# Ranking nanobody variants against a nuclear transport factor 2 family protein

The target, a nuclear transport factor 2 family protein from Bacillaceae: MIKESFHTVLIKHLDLMQNKDIIPFLQTISEQEDISVIMPNGRLISGYKDVAEFNKDWFADIDWSLSYQIIKEECTDEMGYAVVEIEYKDVDQNGNPYNKIYYLTLIFKKNNEKWLLVHDQNTFT

The starting binder, a nanobody: QLQLVESGGGLVQAGGSMRLSCAASRNINSKVRGWHRQAPGKQRELVAKIVSTVTDYADSVKGRFTISRDNTKNTVYLQMNSLKVEDTAVYYCAALDTLEGDKYWGQGTQVTVSS

Predicted starting complex, target first:
């Protein structure tokens, strides 16, 4: 069993998101009922099935790209969190490029020596 | 405000075909688009969805239904072939904004398959 640090898994999770690499990305999230995502509009997506379907749909969209900068990260032996600044780029309905800066809060929990995402919260400014 | 308008429903005999249309009031071609249905006394279920060029179908309709779109008209279609009585339902089109989290639903169109 390969044991990865919180920081290593955090970077892996974010890089997989940036690259839209869905299969290994889903291996970084909890498969238990304790995974949740809150969208900027306040919508809660709860449980592995719904979160995985959401990310599969999101990653299938070829028009957007993103880059990230970790603002803050902390961890204990059992839990870790990060605040991440996202620069999201896409095209509008007329094909014109636009970008949006937003914040992503990620919470990971260590289970059986493996760090897995349990909460993802998105906040628009 | 985004509006989704379904059309093309009605009465059809088993074994027949029908095409549903869902026009969006503005360009949402990059969004997840889909069709759901709800039969009497049952929960709404996903029938088909499309994101970019990727399609996905419920097992009960694979090989019989095809989702497609015309980006110039902001419209998605559901071609339904080899219809069965159990396909009888209200069919709703849907769109999901995966960045903001908003879900949008049309008003629904009735499809009735007679034996």
């Amino acid at each position: 069993m390969i044991k990865e640090s919180f920081h290593t898994v955090l970077i892996k999770h974010l890089d997989l998101m940036q690259n839209k690499d869905i299969i290994p990305f889903l291996q970084t999230i909890s498969e238990q009922e304790d995974i949740s995502v809150i969208m900027p509009n306040g919508r809660l997506i709860s449980g592995y099935k719904d979160v995985a379907e959401f990310n599969k749909d999101w990653f299938a969209d070829i028009d957007w790209s993103l880059s990230y900068q970790i603002i803050k990260e902390e961890c204990t032996d059992e839990m870790g969190y990060a605040v991440v600044e996202i620069e999201y780029k896409d095209v509008d309905q007329n094909g014109n490029p636009y970008n949006k800066i937003y914040y992503l809060t990620l919470i990971f929990k260590k289970n059986n020596e493996k760090w897995l995402l349990v909460h993802d919260q998105n906040t628009f400014t | 405000q985004l509006q989704l308008v379904e059309s093309g429903g009605g009465l059809v005999q088993a074994g027949g075909s029908m095409r549903l249309s869902c026009a969006a009031s503005r360009n949402i071609n990059s969004k997840v688009r889909g069709w759901h249905r709800q039969a009497p006394g049952k929960q709404r279920e996903l029938v088909a969805k499309i994101v970019s060029t990727v399609t996905d179908y419920a097992d009960s309709v694979k090989g019989r239904f095809t989702i497609s779109r015309d980006n110039t008209k902001n419209t998605v279609y559901l071609q339904m072939n080899s219809l069965k009585v159990e396909d009888t339902a209200v069919y709703y089109c849907a769109a999901l904004d995966t960045l903001e989290g908003d879900k949008y639903w049309g008003q629904g169109t009735q499809v009735t398959v007679s034996s």

The site includes an acidic helix (target Glu53 and Asp57), an aromatic patch (Phe54, Trp58, Tyr88, Tyr102 and Phe124) and loops carrying Asn41 and Gln93. The binder's CDR1 meets target Gln93, CDR2 faces the helix, and CDR3 reaches the aromatics and target Asn41. Numbering is sequential along each chain and follows no antibody scheme.

All structures here are modeled and all outcomes predicted, not measured. Each step makes one swap in the incumbent, the best binder so far.

## 1. Thr98 to Ser

Thr98 to Ser hurts predicted binding. In CDR3, threonine rests against target Phe54 and Trp58. Serine lacks its methyl group, which may matter beside these rings, but the variant cannot be placed reliably enough to tell. Threonine stays.

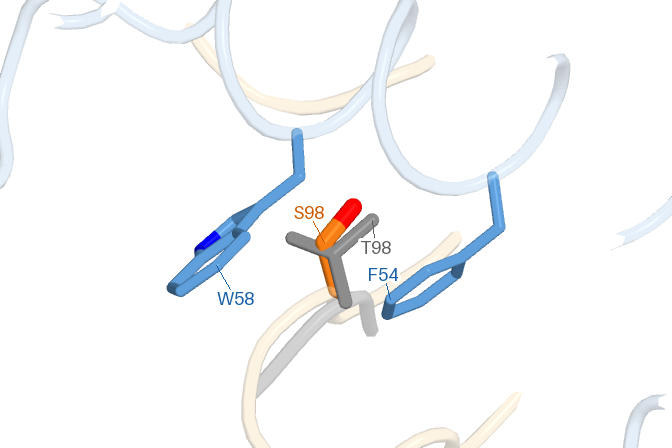
Binder Thr98 to Ser near target Phe54 and Trp58, with the old side chain gray, the new one orange and target residues blue. Only one of the repeated predictions is pictured each time, with dashes for its possible hydrogen bonds; a bond that most other predictions lack is treated as absent in the text.

## 2. Ile28 to Ser

Ile28 to Ser brings a gain in predicted affinity. Isoleucine has no lasting target contact, whereas serine's backbone hydrogen-bonds to that of target Gln93. Neighboring binder Asn27 adds bonds to target Asp92 and Asn94, though binder Val32 and Lys49 lose packing against target Asp57. The smaller residue may let CDR1 settle against the target loop. This variant becomes the incumbent.

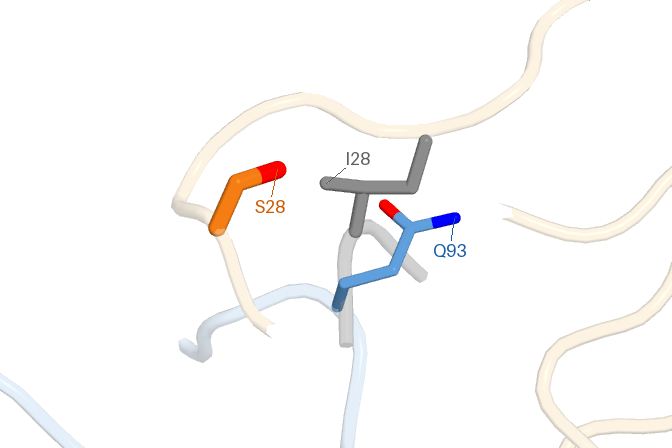
Binder Ile28 to Ser near target Gln93, with the old binder laid onto the new pose.

## 3. Ser52 to Tyr

The Ser52 to Tyr variant is predicted to perform far worse than the incumbent. In CDR2, serine hydrogen-bonds to the backbone of target Ile62. With tyrosine, no dependable binding arrangement emerges, perhaps because the ring cannot fit so near the target's main chain.

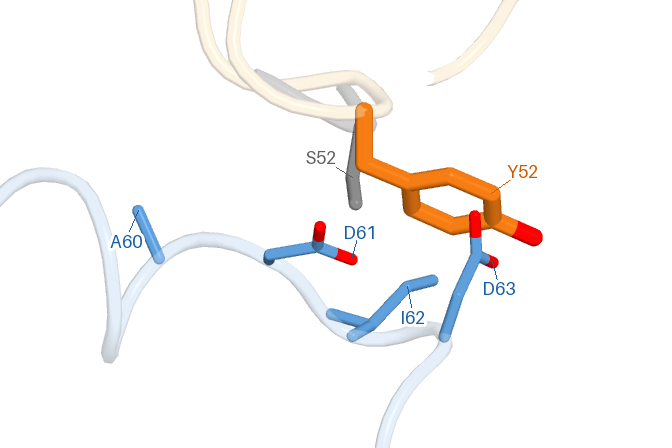
Binder Ser52 to Tyr, laid onto the earlier design's pose, near target Ala60, Asp61, Ile62 and Asp63.

## 4. Ser52 to Gly

After Ser52 to Gly, modeled binding moves downward. Glycine gives up the bond to target Ile62 and only grazes target Ala60, although binder Lys31 gains contact with target Val91. Small size alone seems insufficient without the hydroxyl, and serine stays.

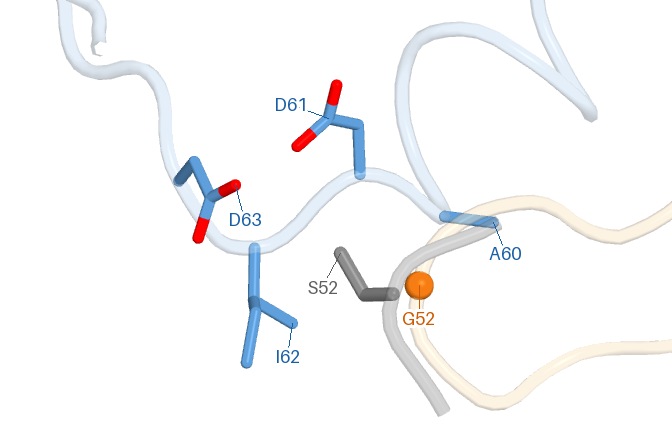
Binder Ser52 to Gly near target Ala60, Asp61, Ile62 and Asp63.

## 5. Leu96 to Pro

Leu96 to Pro greatly weakens predicted binding. Leucine merely brushes target Arg43, yet the variant has no trustworthy placement. That faint contact hardly explains the loss. Proline restricts the backbone and removes an amide hydrogen, so it may distort the base of CDR3.

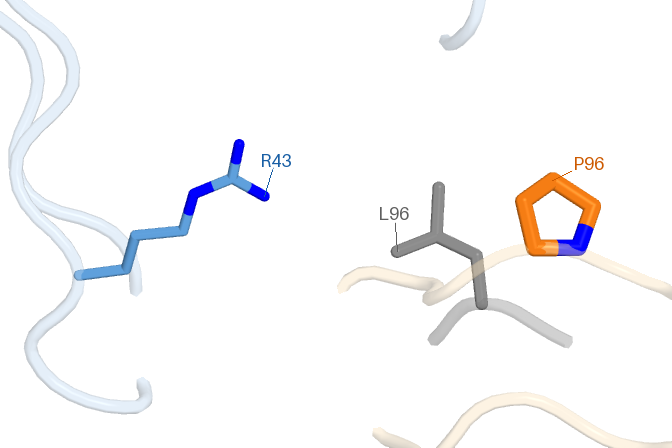
Binder Leu96 to Pro near target Arg43.

## 6. Asn29 to Tyr

The Asn29 to Tyr form is expected to bind worse than the incumbent. Tyrosine keeps asparagine's contact with target Tyr98 and also reaches target Asp92. However, binder Asn27 loses its hydrogen bonds to target Asp92 and Asn94, suggesting that the added packing displaces something more valuable.

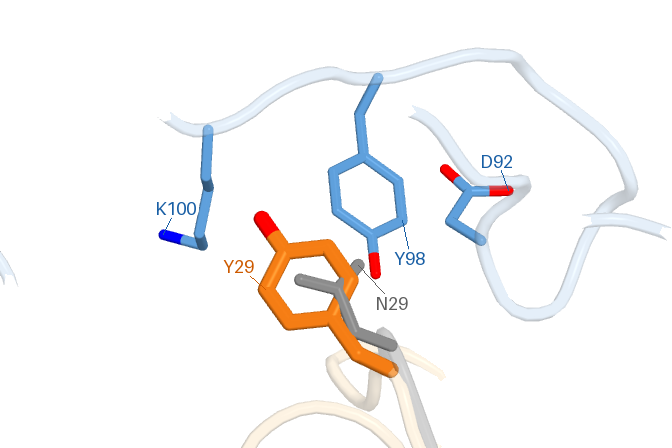
Binder Asn29 to Tyr near target Asp92, Tyr98 and Lys100.

## 7. Thr98 to Pro

Evaluated in the model, Thr98 to Pro hurts binding badly. Threonine lies against target Phe54 and Trp58, while the proline variant finds no convincing fit. CDR3, as it stands, may not accommodate a stiffer backbone. The incumbent is unchanged.

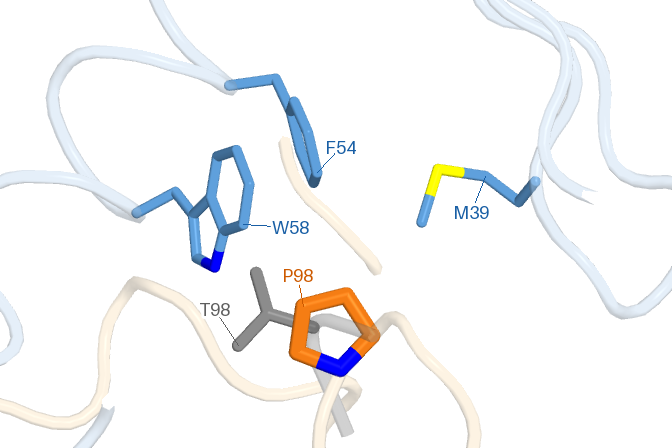
Binder Thr98 to Pro near target Met39, Phe54 and Trp58.

## 8. Glu100 to Ser

Glu100 to Ser gives a large gain in computed affinity. Both residues pair backbone to backbone with target Asn41 and lean on target Phe124. The new contacts appear in CDR1, where binder Lys31 hydrogen-bonds to the backbone of target Val91, and the backbone of binder Val32 to target Gln93. Shedding a long, negative side chain may help the whole binder sit against this acidic target. Ser100 is carried forward.

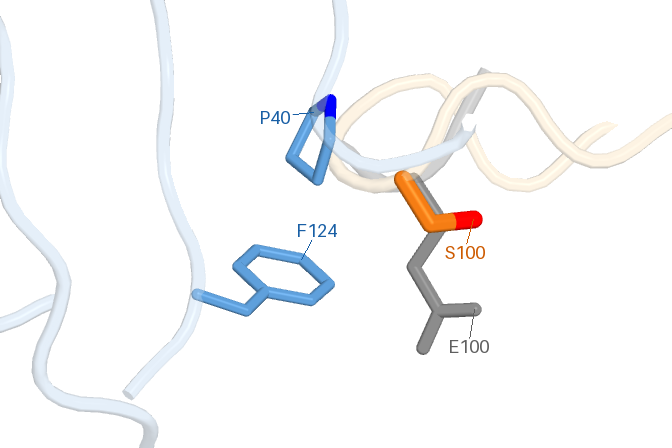
Binder Glu100 to Ser near target Pro40 and Phe124.

## 9. Ser30 to Ala

The Ser30 to Ala variant is predicted to perform on par with the incumbent. Either residue only skims target Gln93. Binder Leu99 gains contact with target Lys100, while binder Lys31 loses its bond to target Val91. The hydroxyl appears to contribute little, but without a gain the swap is not kept.

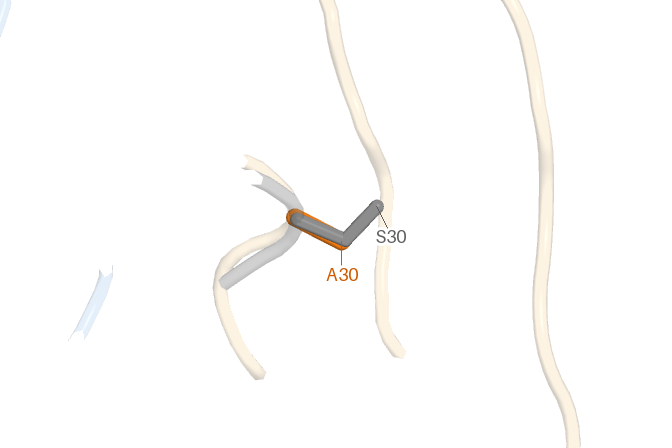
Binder Ser30 to Ala, with no target residue close enough to draw.

## 10. Thr98 to Pro

After Thr98 to Pro, modeled binding moves upward from the incumbent. Proline retains threonine's now faint contacts with target Met39, Phe54 and Trp58, and adds another with target Tyr88. The backbone of binder Ser30 bonds to target Gln93, and binder Leu99 meets target Lys100. Binder Lys31 trades target Asp63 and Val91 for packing against target Asp61.

Only binder Ser100 distinguishes this variant from that of step 7, so proline's effect depends on its neighbor, possibly through loop shape. Pro98 joins the incumbent.

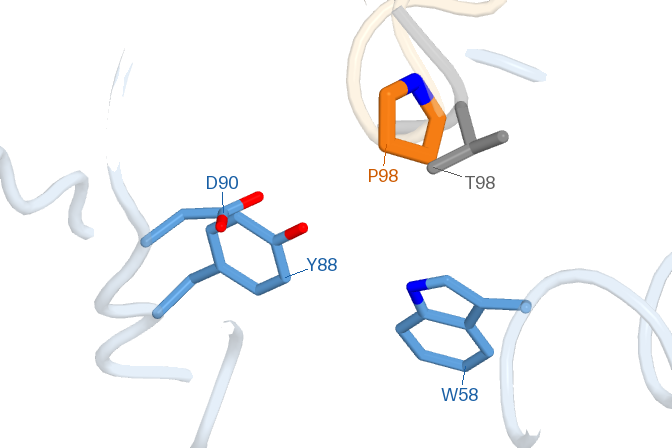
Binder Thr98 to Pro near target Trp58, Tyr88 and Asp90.

## 11. Ser30 to Ala

On the new incumbent, Ser30 to Ala leaves predicted binding about unchanged. This position's backbone bond to target Gln93 fades to a light touch, but the backbone of binder Arg26 picks up a bond to the same residue, perhaps compensating. Serine stays.

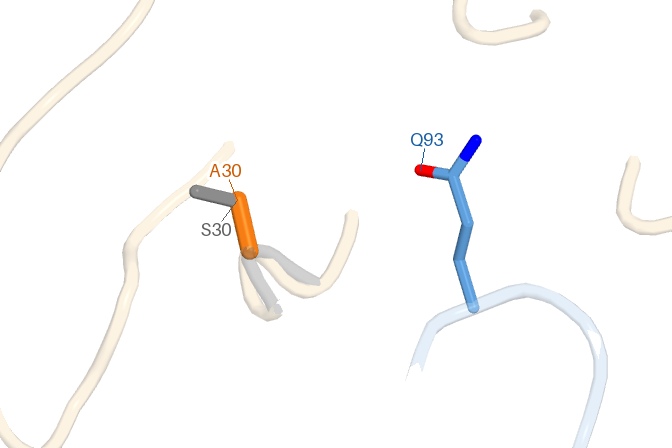
Binder Ser30 to Ala near target Gln93.

## 12. Asp102 to Ile

The Asp102 to Ile form performs far worse than the incumbent in the model. Isoleucine cannot reproduce aspartate's hydrogen bond to target Asn41 and finds no stable partner. The binder shifts, bringing its Asp97 near the like-charged target Asp90 and breaking the bonds from its Asn27 to target Asp92 and Gln93. The aspartate probably helps anchor the whole orientation.

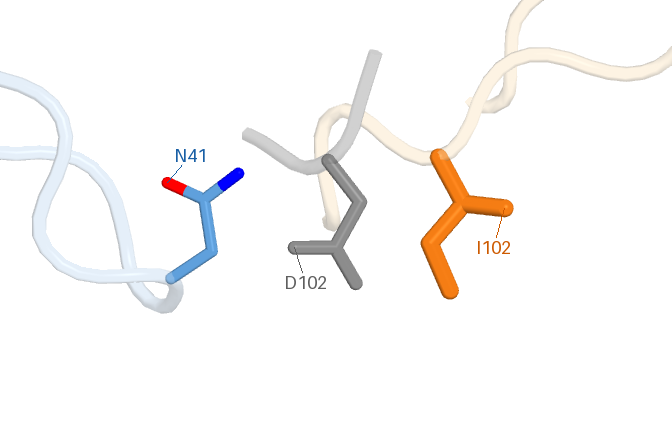
Binder Asp102 to Ile near target Asn41.

## 13. Asn29 to Val

Asn29 to Val severely hurts predicted binding. Contact with target Tyr98 disappears and the binder repositions. Its Ser30 and Arg33 find target Asp63 and Asp61, respectively, but its Asn27 loses bonds to target Asp92 and Gln93. As with tyrosine, replacing this asparagine seems to unsettle CDR1.

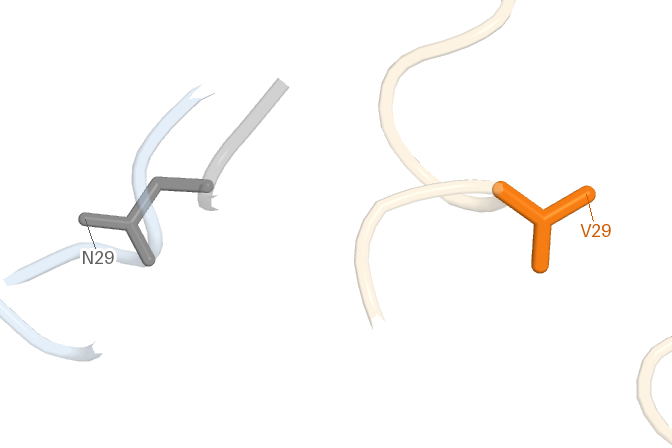
Binder Asn29 to Val, with the old binder laid onto the new pose and no target residue close enough to draw.

## 14. Val51 to Ser

Val51 to Ser brings a large loss in predicted affinity. Valine nestles against target Asp57, Ala60 and Asp61, while serine scarcely reaches the first two. Binder Ser28 also loses its backbone bond to target Gln93. Even an acidic surface offers carbon atoms for packing, and valine's branched side chain probably fills this space better.

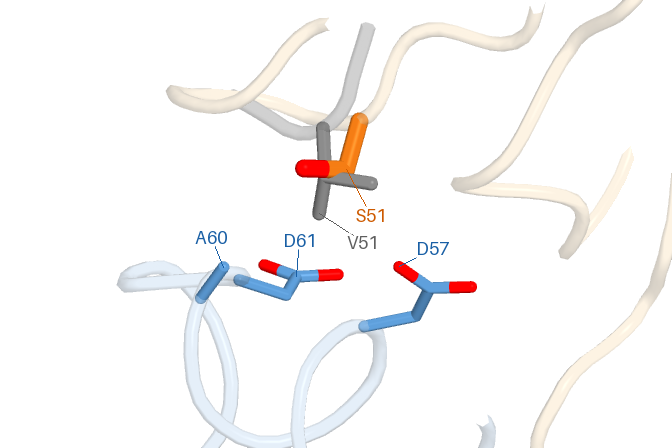
Binder Val51 to Ser near target Asp57, Ala60 and Asp61.

## 15. Ser30 to Gly

The Ser30 to Gly variant is expected to perform far worse than the incumbent. The backbone bond to target Gln93 goes, as do bonds from binder Asn27 to target Asp92 and Asn94. Since alanine is tolerated, glycine's flexibility is a likelier cause than the missing hydroxyl.

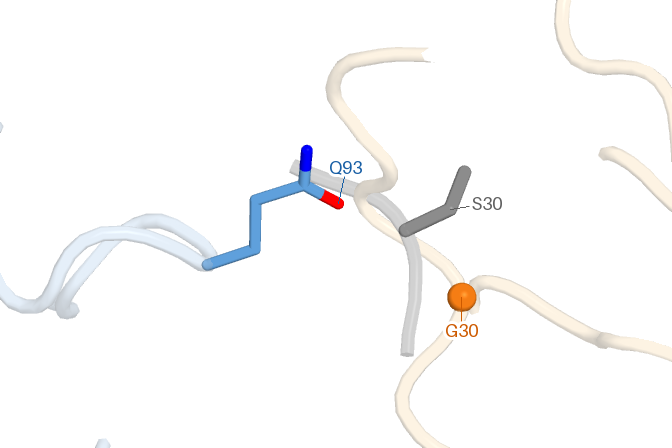
Binder Ser30 to Gly near target Gln93.

## 16. Asp102 to Leu

After Asp102 to Leu, computed binding moves sharply downward. Leucine touches target Asn41 but loses the hydrogen bond, and a new salt bridge from binder Lys31 to target Asp63 does not make up the difference. Together with isoleucine, this suggests that target Asn41 needs a polar partner here.

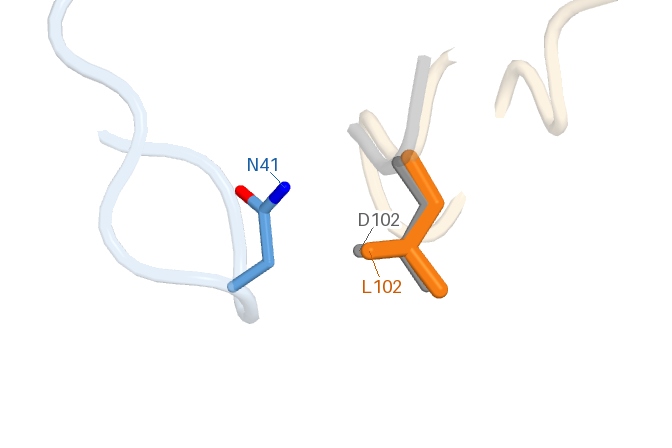
Binder Asp102 to Leu near target Asn41.

## 17. Ser52 to Arg

Ser52 to Arg greatly weakens modeled binding. Arginine forms a salt bridge with target Asp63 but abandons serine's bond and packing with target Ile62. Binder Asn27 also loses its bonds to target Asp92 and Gln93. Complementary charge apparently cannot replace a short, well-placed hydroxyl.

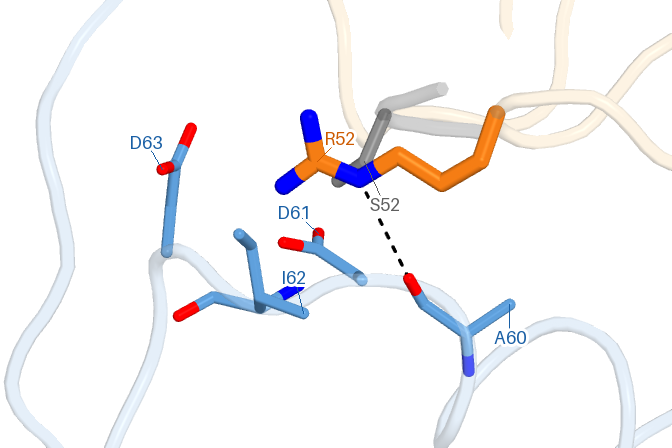
Binder Ser52 to Arg near target Ala60, Asp61, Ile62 and Asp63.

## 18. Ser100 to Asn

The Ser100 to Asn form is predicted to bind far worse than the incumbent. Its backbone still bonds to target Asn41, but the backbone-to-backbone pairing and the contact with target Phe124 vanish. Binder Asn27 again loses bonds to target Asp92 and Gln93. Neutral asparagine and charged glutamate both trail serine, so size may matter here beyond charge.

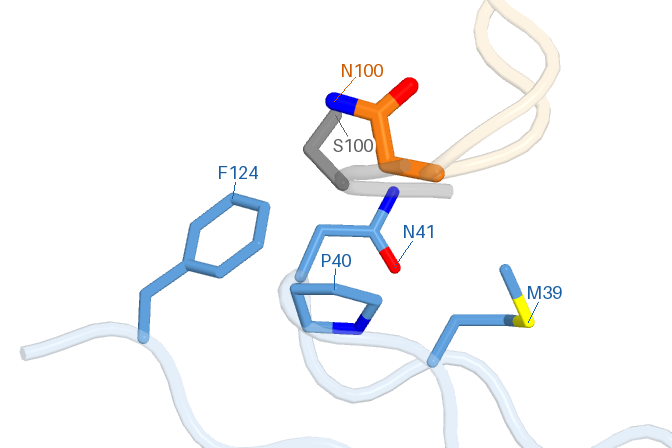
Binder Ser100 to Asn near target Met39, Pro40, Asn41 and Phe124.

## The best-ranked design

The final incumbent combines Ile28 to Ser, Glu100 to Ser and Thr98 to Pro. It has a confidently modeled interface and is predicted to bind far better than the start.

Its sequence: QLQLVESGGGLVQAGGSMRLSCAASRNSNSKVRGWHRQAPGKQRELVAKIVSTVTDYADSVKGRFTISRDNTKNTVYLQMNSLKVEDTAVYYCAALDPLSGDKYWGQGTQVTVSS

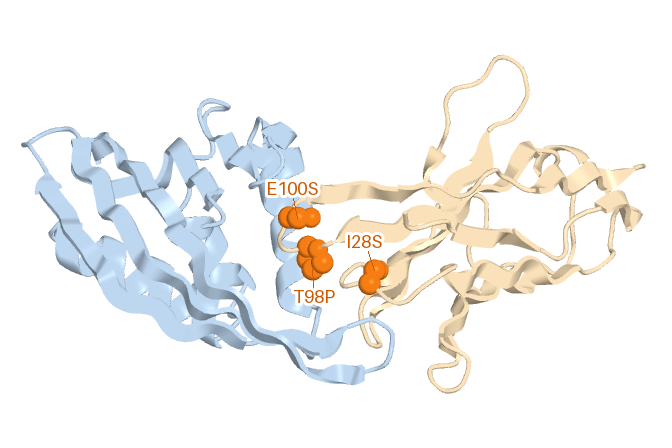
The final complex, with the target pale blue, the binder pale orange and side chains that differ from the start as orange spheres.

## What this target wants from a binder

In CDR1, the predictions favor hydrogen bonds to the target's Asp92 to Asn94 loop, made by binder Asn27 and the backbone of a small Ser28. They prefer asparagine at binder position 29, and serine or alanine over glycine at 30.

In CDR2, they favor compact, nonpolar Val51 against the helix and Ser52 bonded to the backbone of target Ile62. Binder Lys49 forms salt bridges with target Glu53 and Asp57, though no swap tests it.

In CDR3, they favor small Ser100 and polar Asp102 beside target Asn41, with binder Leu99, also untested, against the aromatic patch. Proline at binder position 98 is favored only alongside Ser100.

The predictions argue against proline at binder position 96, larger residues at 52 and 100, and nonpolar ones at 102. They also disfavor swaps that add a contact while costing binder Asn27 its hydrogen bonds.